The surface of the toxin RelG covered by this antibody Fv is formed by two helices and the neighboring strands, and it mixes hydrophobic side chains with polar and charged ones. Every effect on binding discussed here, like every structure, is computed and has not been measured.

The target sequence: MDYSIKISKSVQKQIDNLPNPIKSRILEKIKDLSIEPRPSGVVELKNSDYEYRLPVGDYRVRYEIDDPKQAILILQCKHRKDVYR

The starting design: VH: QVQLVQSGAEVKKPGSSVKVSCKASGGSFIVYGYSWVRQAPGQGLEWMGGIYLLLGTLNYAQKFQGRVTITADESTSTAYMELSSLRSEDTAVYYCARHNLYFDSGKDHNNYGMEIWGQGTTVTVSS VL: QSALTQPASVSASPGQSITISCTGTSSDIGGYNGVSWYQQHPGKAPKLLIFDVKKRASGVSHRFSGSKSGNTASLTISGLQAEDEADYYCASYLDDVRFVFGTGTKVTVL

The two are predicted to dock like this:
């Protein structure tokens, strides 16, 4: 059963600014979330049952899972050193 | 600067097929949706189908189901539309258009406008 | 999926305001907030004016405004100018990269 994926306007811009090798890897991993919303290696964020962080090389993709609606909301895509700002 | 550049005009015989290309330059190809829209002479705009590469979503208007095939090549940032079993009624200008498909910070908000259009490709099906 | 219904033509004098209706059903206009409006001059590709019912696209004059009530969306052009003479189309997003266009309205500036 496939989850729908929605990307915020800010993430669309963040992805547009990435160099192609890492951009392609990030987009592939985001696509995979539609089939497996909680792949191995994701980090569940401490104060949420709904938010996850997916590492892709030096980048982190923060997303939210809404299981009742079977939807994934991609909220942020940043270099790991920028994530805590 | 984002541009959609389509392949050139075509003259086709009834019963044949046509494949129109739409090359995107500027921006990320796969995070947007791409639609094909046609306009017969003196007629209105008609949505034929669309693709959203990030999710692999592909849909056709019912009128064209079975005759239209929409594909894309990520490596060349090019979308394609192929229409088979051509008839004279398929004589039209064929456009590709890019949609800004995203949500705002609120749930279930999406931008659905076809903001960037190709120049159009004239397909003439001779009688 | 049936085309959305628009008036075939609307005319007015320069400086007047016009409103173009776009009527669908609860399955399109009434069920989604993805209404968009396009302007098309002869021989040209369509140009996006309005998206998400009432948001103006970049560079579009504030003379263009959009609204929706029930199953009917509307485009209003205030301060009509000669260059506004064109064909106008509404479209409704239906989810999953699906759209339906309206029948089109020719605007004539008298």
């Amino acid at each position: 059963m496939d989850y729908s994926i929605k990307i915020s306007k800010s993430v669309q811009k963040q992805i547009d600014n990435l160099p192609n090798p890492i951009k392609s890897r990030i987009l592939e991993k985001i696509k995979d979330l539609s089939i497996e919303p909680r792949p191995s290696g994701v980090v569940e964020l401490k104060n949420s049952d709904y938010e996850y962080r997916l590492p892709v090389g030096d980048y982190r993709v923060r997303y939210e899972i809404d299981d009742p609606k079977q939807a994934i909301l991609i909220l942020q895509c940043k270099h790991r050193k920028d994530v805590y700002r | 600067q984002v541009q959609l550049v389509q392949s050139g005009a075509e003259v086709k015989k009834p019963g044949s097929s046509v494949k129109v290309s739409c090359k995107a330059s500027g921006g990320s190809f796969i995070v947007y949706g791409y639609s094909w829209v046609r306009q017969a002479p003196g007629q209105g705009l008609e949505w034929m189908g669309g693709i959203y590469l990030l999710l692999g979503t592909l849909n056709y208007a019912q009128k064209f189901q079975g005759r239209v095939t929409i594909t894309a090549d990520e490596s060349t940032s090019t979308a394609y539309m192929e229409l088979s079993s051509l008839r004279s009624e398929d004589t039209a200008v064929y456009y590709c258009a890019r949609h800004n498909l995203y949500f705002d910070s609120g749930k279930d908000h999406n931008n659905y406008g076809m903001e960037i259009w190709g120049q159009g490709t004239t397909v003439t099906v001779s009688s | 999926q049936s085309a959305l219904t628009q008036p075939a033509s609307v005319s007015a004098s320069p400086g007047q305001s016009i409103t173009i209706s776009c009527t669908g059903t609860s399955s399109d206009i009434g069920g989604y907030n993805g209404v968009s409006w396009y302007q098309q001059h002869p021989g040209k590709a369509p140009k996006l004016l309005i998206f998400d019912v009432k948001k103006r696209a970049s560079g579009v004059s504030h003379r263009f405004s959009g609204s929706k009530s029930g199953n009917t969306a509307s485009l209003t052009i205030s301060g009509l100018q000669a260059e506004d003479e064109a064909d106008y189309y509404c479209a409704s997003y239906l989810d999953d990269v699906r759209f339906v266009f309206g029948t089109g309205t020719k605007v004539t500036v008298l």

Numbering runs sequentially along each chain, not by an antibody scheme. At the outset, heavy-chain CDR-H1 lies against the target's helices, CDR-H2 spans helix and strand residues, and CDR-H3 runs along the strand containing target I7. Each variant is compared with the working design, meaning the best one so far.

Heavy-chain Y32->H seems, in the prediction, to diminish affinity. The tyrosine rests against target Q12 and hydrogen-bonds to target D16. The histidine variant cannot be placed reliably on the target, but its shorter side chain plausibly struggles to reach the aspartate.

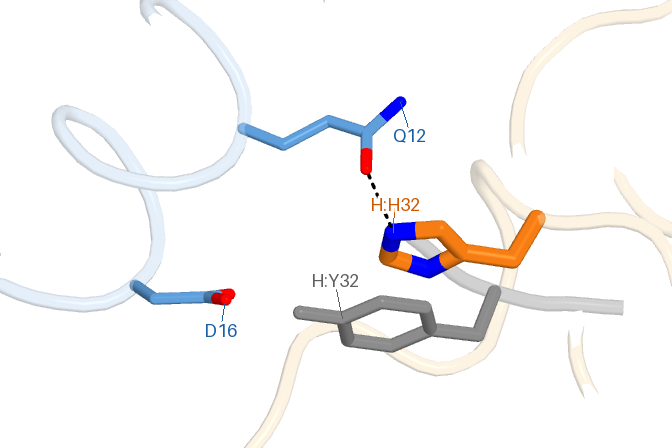
Heavy-chain Y32->H beside target Q12 and D16, with the old side chain gray, the new one orange and target residues blue, as in all close-ups. In every panel, a dashed line is a polar contact in that particular model; the discussion ignores those that don't recur across predictions.

According to the prediction, the heavy-chain F103->Y variant binds worse than the working design. The phenylalanine nestles among target K6, I7, S8, L73 and L75, while its backbone pairs with that of I7. The variant's pose is uncertain; an added hydroxyl may be hard to accommodate near the leucines.

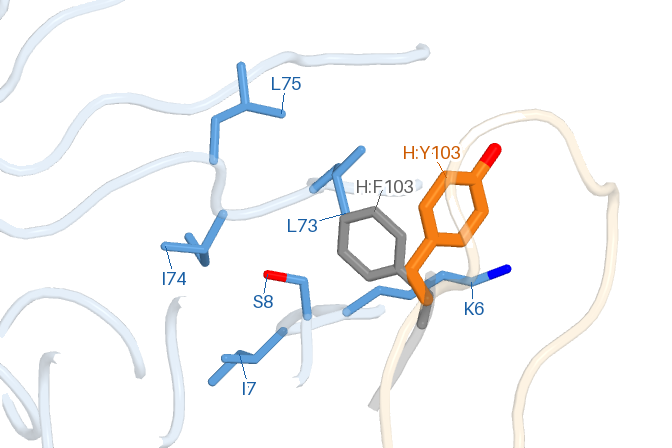
Heavy-chain F103->Y with target K6, I7, S8, L73 and L75.

Heavy-chain V31->T together with Y102->R is likely detrimental to binding. The valine touches target Q12 and I15, and the tyrosine lies against target K9 and Q12. No dependable pose emerges. Threonine makes a hydrophobic contact more polar and arginine brings positive charge near a lysine, so either could be responsible.

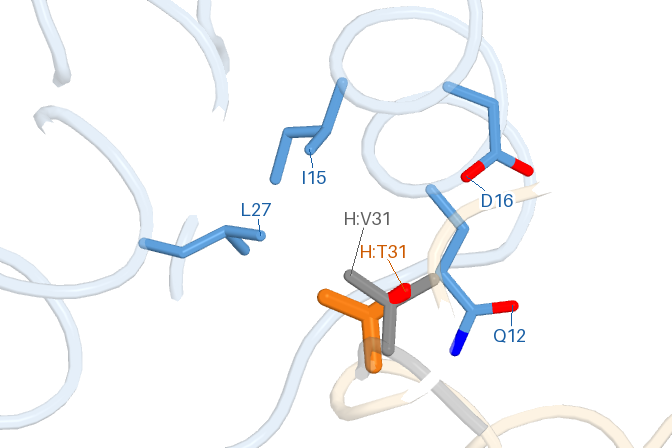
Heavy-chain V31->T with target Q12, I15, D16 and L27.

Heavy-chain Y32->V is likely a setback. The new contacts are unresolved, but a valine side chain cannot hydrogen-bond to target D16. Taken with the histidine result, this suggests that the position needs both length and a hydrogen-bond donor.

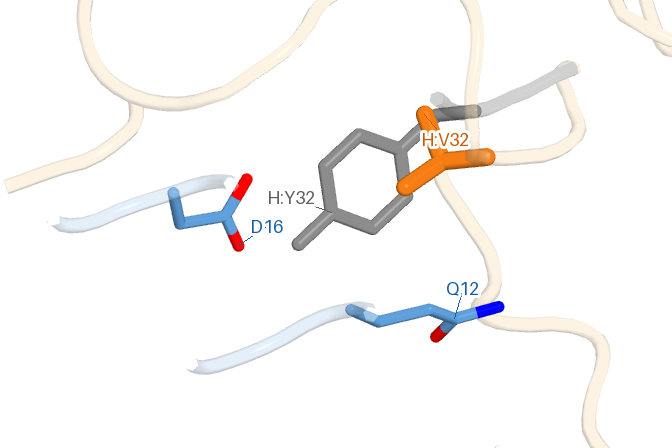
Heavy-chain Y32->V near target Q12 and D16.

The sequence containing heavy-chain L54->W is predicted to bind much more tightly. Leucine contacts target I7, L27 and K31. Tryptophan keeps I7 and L27, reaches I30, donates a hydrogen bond to the L27 backbone, and bonds to K31 through its own backbone. The large indole probably fills this hydrophobic patch better, while its NH finds a polar partner. Elsewhere, heavy-chain L55 gains contact with target K31, and heavy-chain K107 forms a salt bridge with target E64. W54 is carried forward.

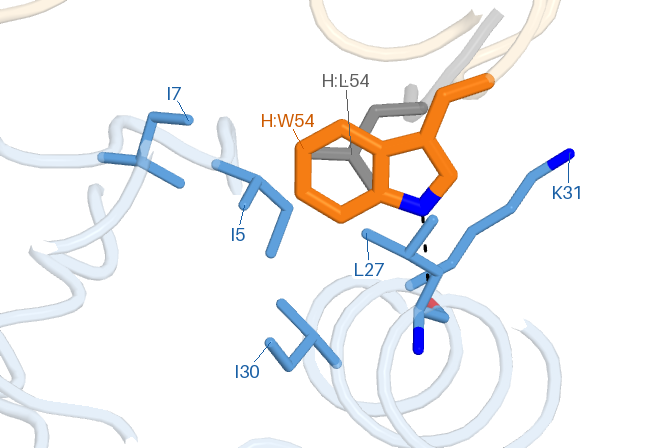
Heavy-chain L54->W among target I5, I7, L27, I30 and K31.

Swapping in heavy-chain L101->P and F103->Y is expected to leave a far weaker binder, and no reliable pose is found. L101 only grazes target I7 and Q12, but proline could distort the loop that pairs heavy-chain F103 with the backbone of target I7 and K9. Since the tyrosine is already unfavorable alone, proline's share is unknown.

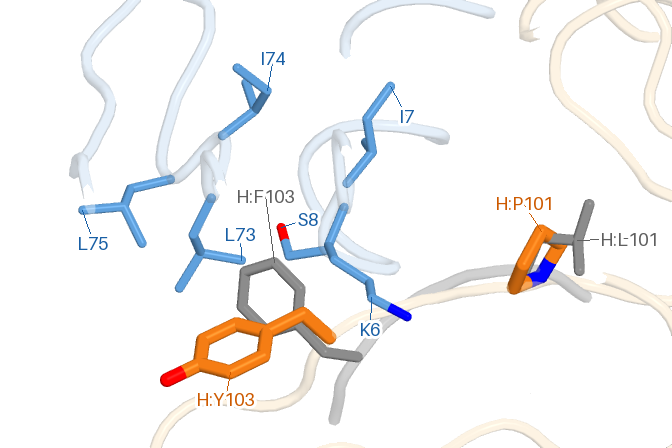
Heavy-chain L101->P and F103->Y with target K6, I7, S8, L73 and L75.

Heavy-chain I30->T with L55->A seems, by computation, to diminish affinity sharply. The isoleucine leans on target L27, and the leucine on target I5 and K31. Both replacements offer less hydrophobic surface, a plausible cause, though their effects cannot be separated and the resulting pose is uncertain.

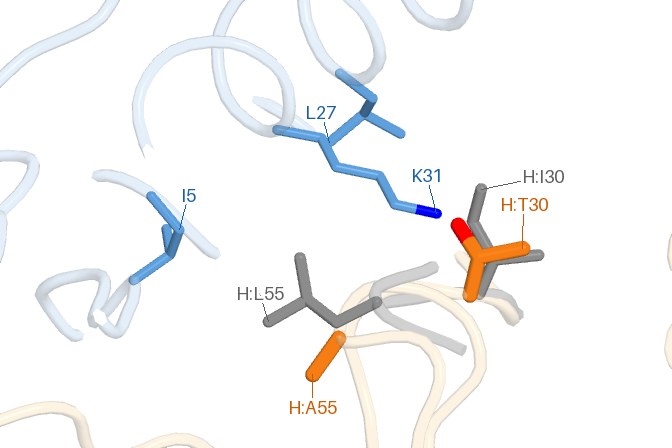
Heavy-chain I30->T and L55->A near target I5, L27 and K31, with the variant laid onto the earlier design's pose.

According to the prediction, the heavy-chain L101->T variant binds far worse than the working design. The leucine's slight contact with the target does not explain this, and the variant gives no trustworthy pose. Perhaps L101 supports the shape of CDR-H3.

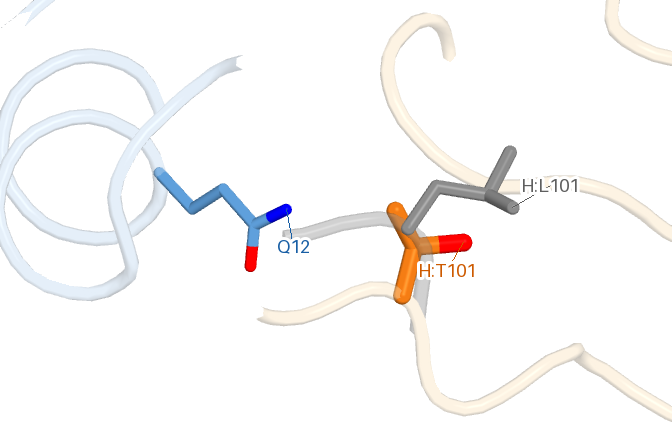
Heavy-chain L101->T near target Q12.

Heavy-chain S28->R is likely very detrimental to binding. Serine sits close against target D16 and hydrogen-bonds to both D16 and target K23. Arginine might seem a natural partner for the aspartate, yet the variant finds no convincing placement. Its bulk may not fit, and K23 may repel its charge.

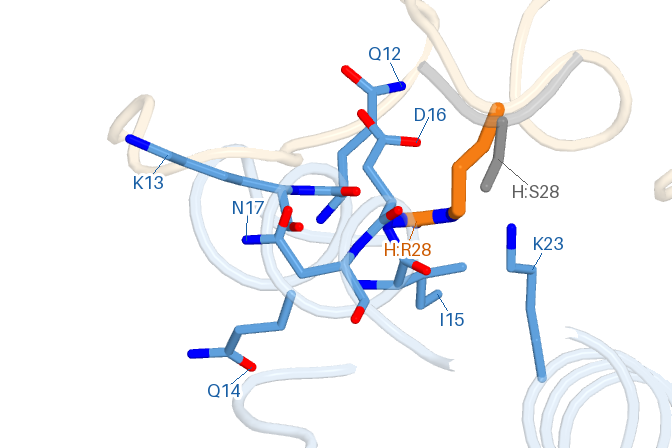
Heavy-chain S28->R near target I15, D16 and K23, with the variant laid onto the earlier design's pose.

Heavy-chain L55->W combined with Y102->W is likely a major setback. L55 covers target I5 and K31, while Y102 lies along target S8, K9 and Q12. Two larger side chains may crowd the interface, but the pose is unresolved and neither can be singled out.

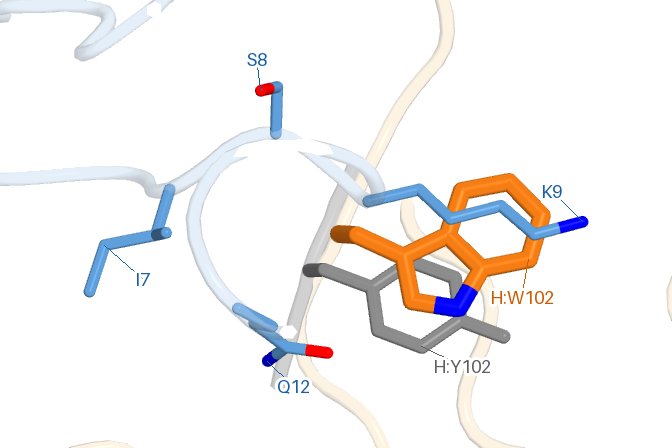
Heavy-chain Y102->W beside target I7, S8, K9 and Q12.

The sequence containing heavy-chain V31->Y is predicted to bind much more loosely. In the working design, valine contacts target I15 and L27, and its backbone bonds to target Q12. Tyrosine instead lies against target D16 and hydrogen-bonds to it. Heavy-chain S28, I30 and Y32 lose their packing against target D16, L27 and Q12, respectively. The ring apparently unseats CDR-H1, and a new salt bridge between light-chain D95 and target K6 does not compensate.

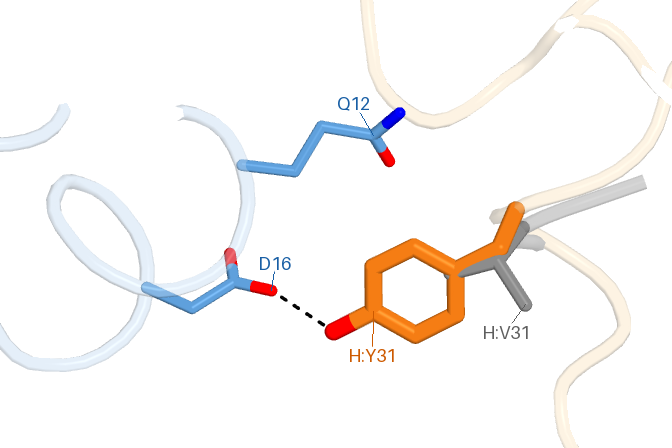
Heavy-chain V31->Y with target Q12 and D16, the old binder laid onto the new pose.

Swapping in heavy-chain S28->T is expected to make a stronger binder. Threonine preserves serine's hydrogen bonds to target D16 and K23 and now packs against target I15 and K23, although heavy-chain residues 28 and 32 no longer pack against D16. The extra methyl probably adds nonpolar contact without arginine's bulk or charge. T28 joins W54 in the working design.

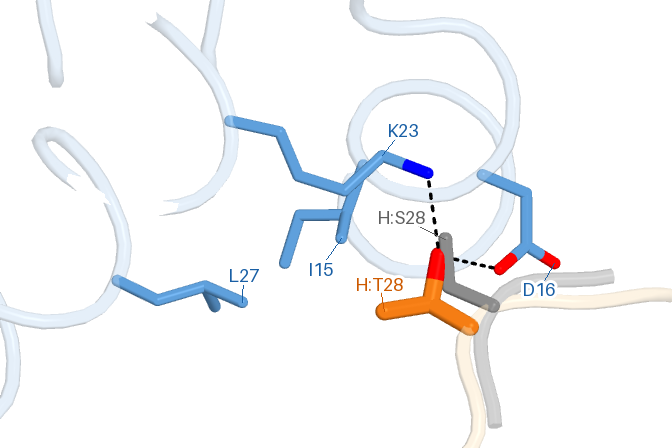
Heavy-chain S28->T with target I15, D16, K23 and L27.

Heavy-chain L55->P seems to diminish predicted affinity greatly, leaving no dependable pose. Proline probably cannot match leucine's reach toward target I5 and K31, and it may also strain the backbone next to heavy-chain W54.

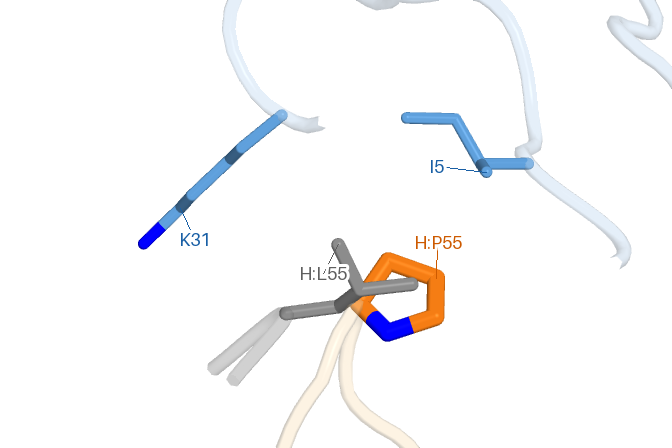
Heavy-chain L55->P near target I5 and K31.

According to the prediction, the variant with heavy-chain V31->I and Y32->R binds better than the working design. Valine by now packs only against target L27, whereas isoleucine also reaches target Q12 and I15. Arginine keeps tyrosine's contact with Q12, adds a hydrogen bond to it, and replaces the hydrogen bond to target D16 with a salt bridge. Heavy-chain T28 loses its packing against target I15 and K23, and heavy-chain W54 its backbone bond to target K31. Fuller packing and charge pairing may both contribute, but neither substitution is tested alone. Both are kept.

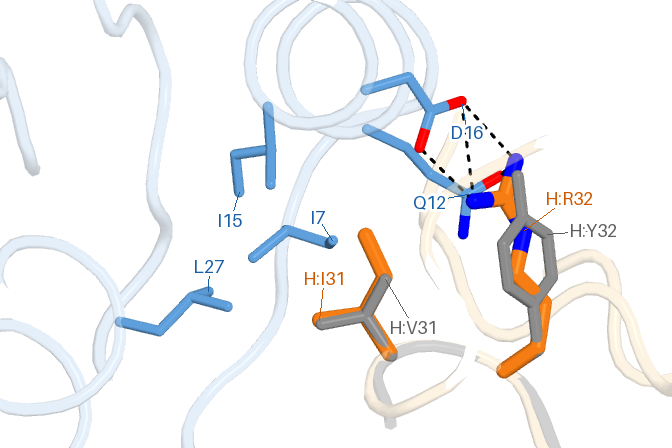
Heavy-chain V31->I and Y32->R with target I7, Q12, I15, D16 and L27.

Heavy-chain F103->M is likely detrimental to binding, relative to the working design. Of phenylalanine's contacts, methionine retains only packing against target K6 and the backbone bond to target I7. Heavy-chain K107 also loses target E64 and L73, while heavy-chain N100 and Y102 gain contact with target Q12 and I7, respectively. A flexible side chain apparently fills this site less well than a flat, nonpolar ring.

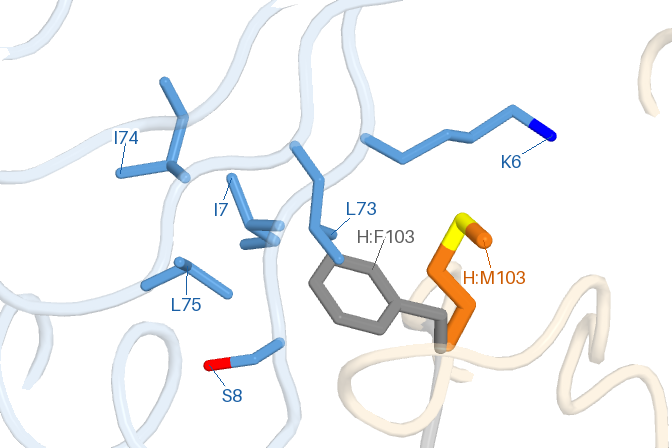
Heavy-chain F103->M with target K6, I7, S8, L73 and L75.

The best design overall carries heavy-chain S28->T, V31->I, Y32->R and L54->W. It is predicted to bind far better than the starting design, with a confidently modelled interface.

Its sequence: VH: QVQLVQSGAEVKKPGSSVKVSCKASGGTFIIRGYSWVRQAPGQGLEWMGGIYLWLGTLNYAQKFQGRVTITADESTSTAYMELSSLRSEDTAVYYCARHNLYFDSGKDHNNYGMEIWGQGTTVTVSS VL: QSALTQPASVSASPGQSITISCTGTSSDIGGYNGVSWYQQHPGKAPKLLIFDVKKRASGVSHRFSGSKSGNTASLTISGLQAEDEADYYCASYLDDVRFVFGTGTKVTVL

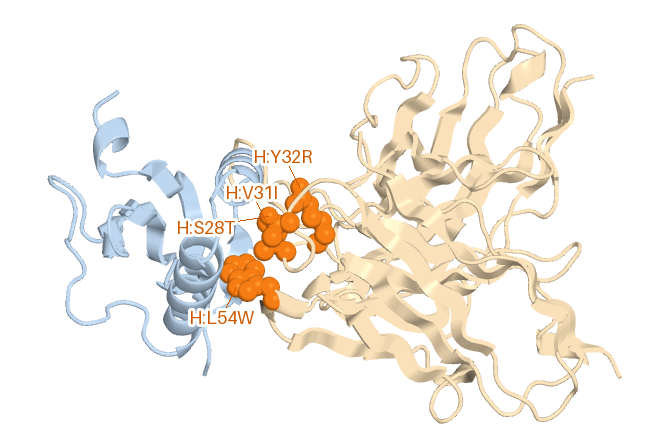
The final complex, with the target pale blue, the binder pale orange and the side chains that differ from the start as orange spheres.

The predictions favor a binder with two hydrophobic anchors. Heavy-chain W54 covers target I5, I7, L27, I30 and K31, flanked by heavy-chain I30 and L55. Heavy-chain F103 sits against target L73 and L75 and pairs its backbone with target I7 and K9. Beside it, the design retains heavy-chain Y102 against target S8 and K9, and heavy-chain K107 opposite target E64.

Around target Q12, I15, D16 and K23, the predictions favor a small hydroxyl-bearing side chain at heavy-chain 28, preferably threonine, a branched aliphatic one at 31, and a long hydrogen-bond donor at 32, with isoleucine and arginine the best pair tried. In the heavy chain they disfavor arginine at 28, tyrosine at 31, short side chains at 32, proline at 55, and tyrosine or methionine at 103. They also favor keeping heavy-chain L101, even though it scarcely meets the target.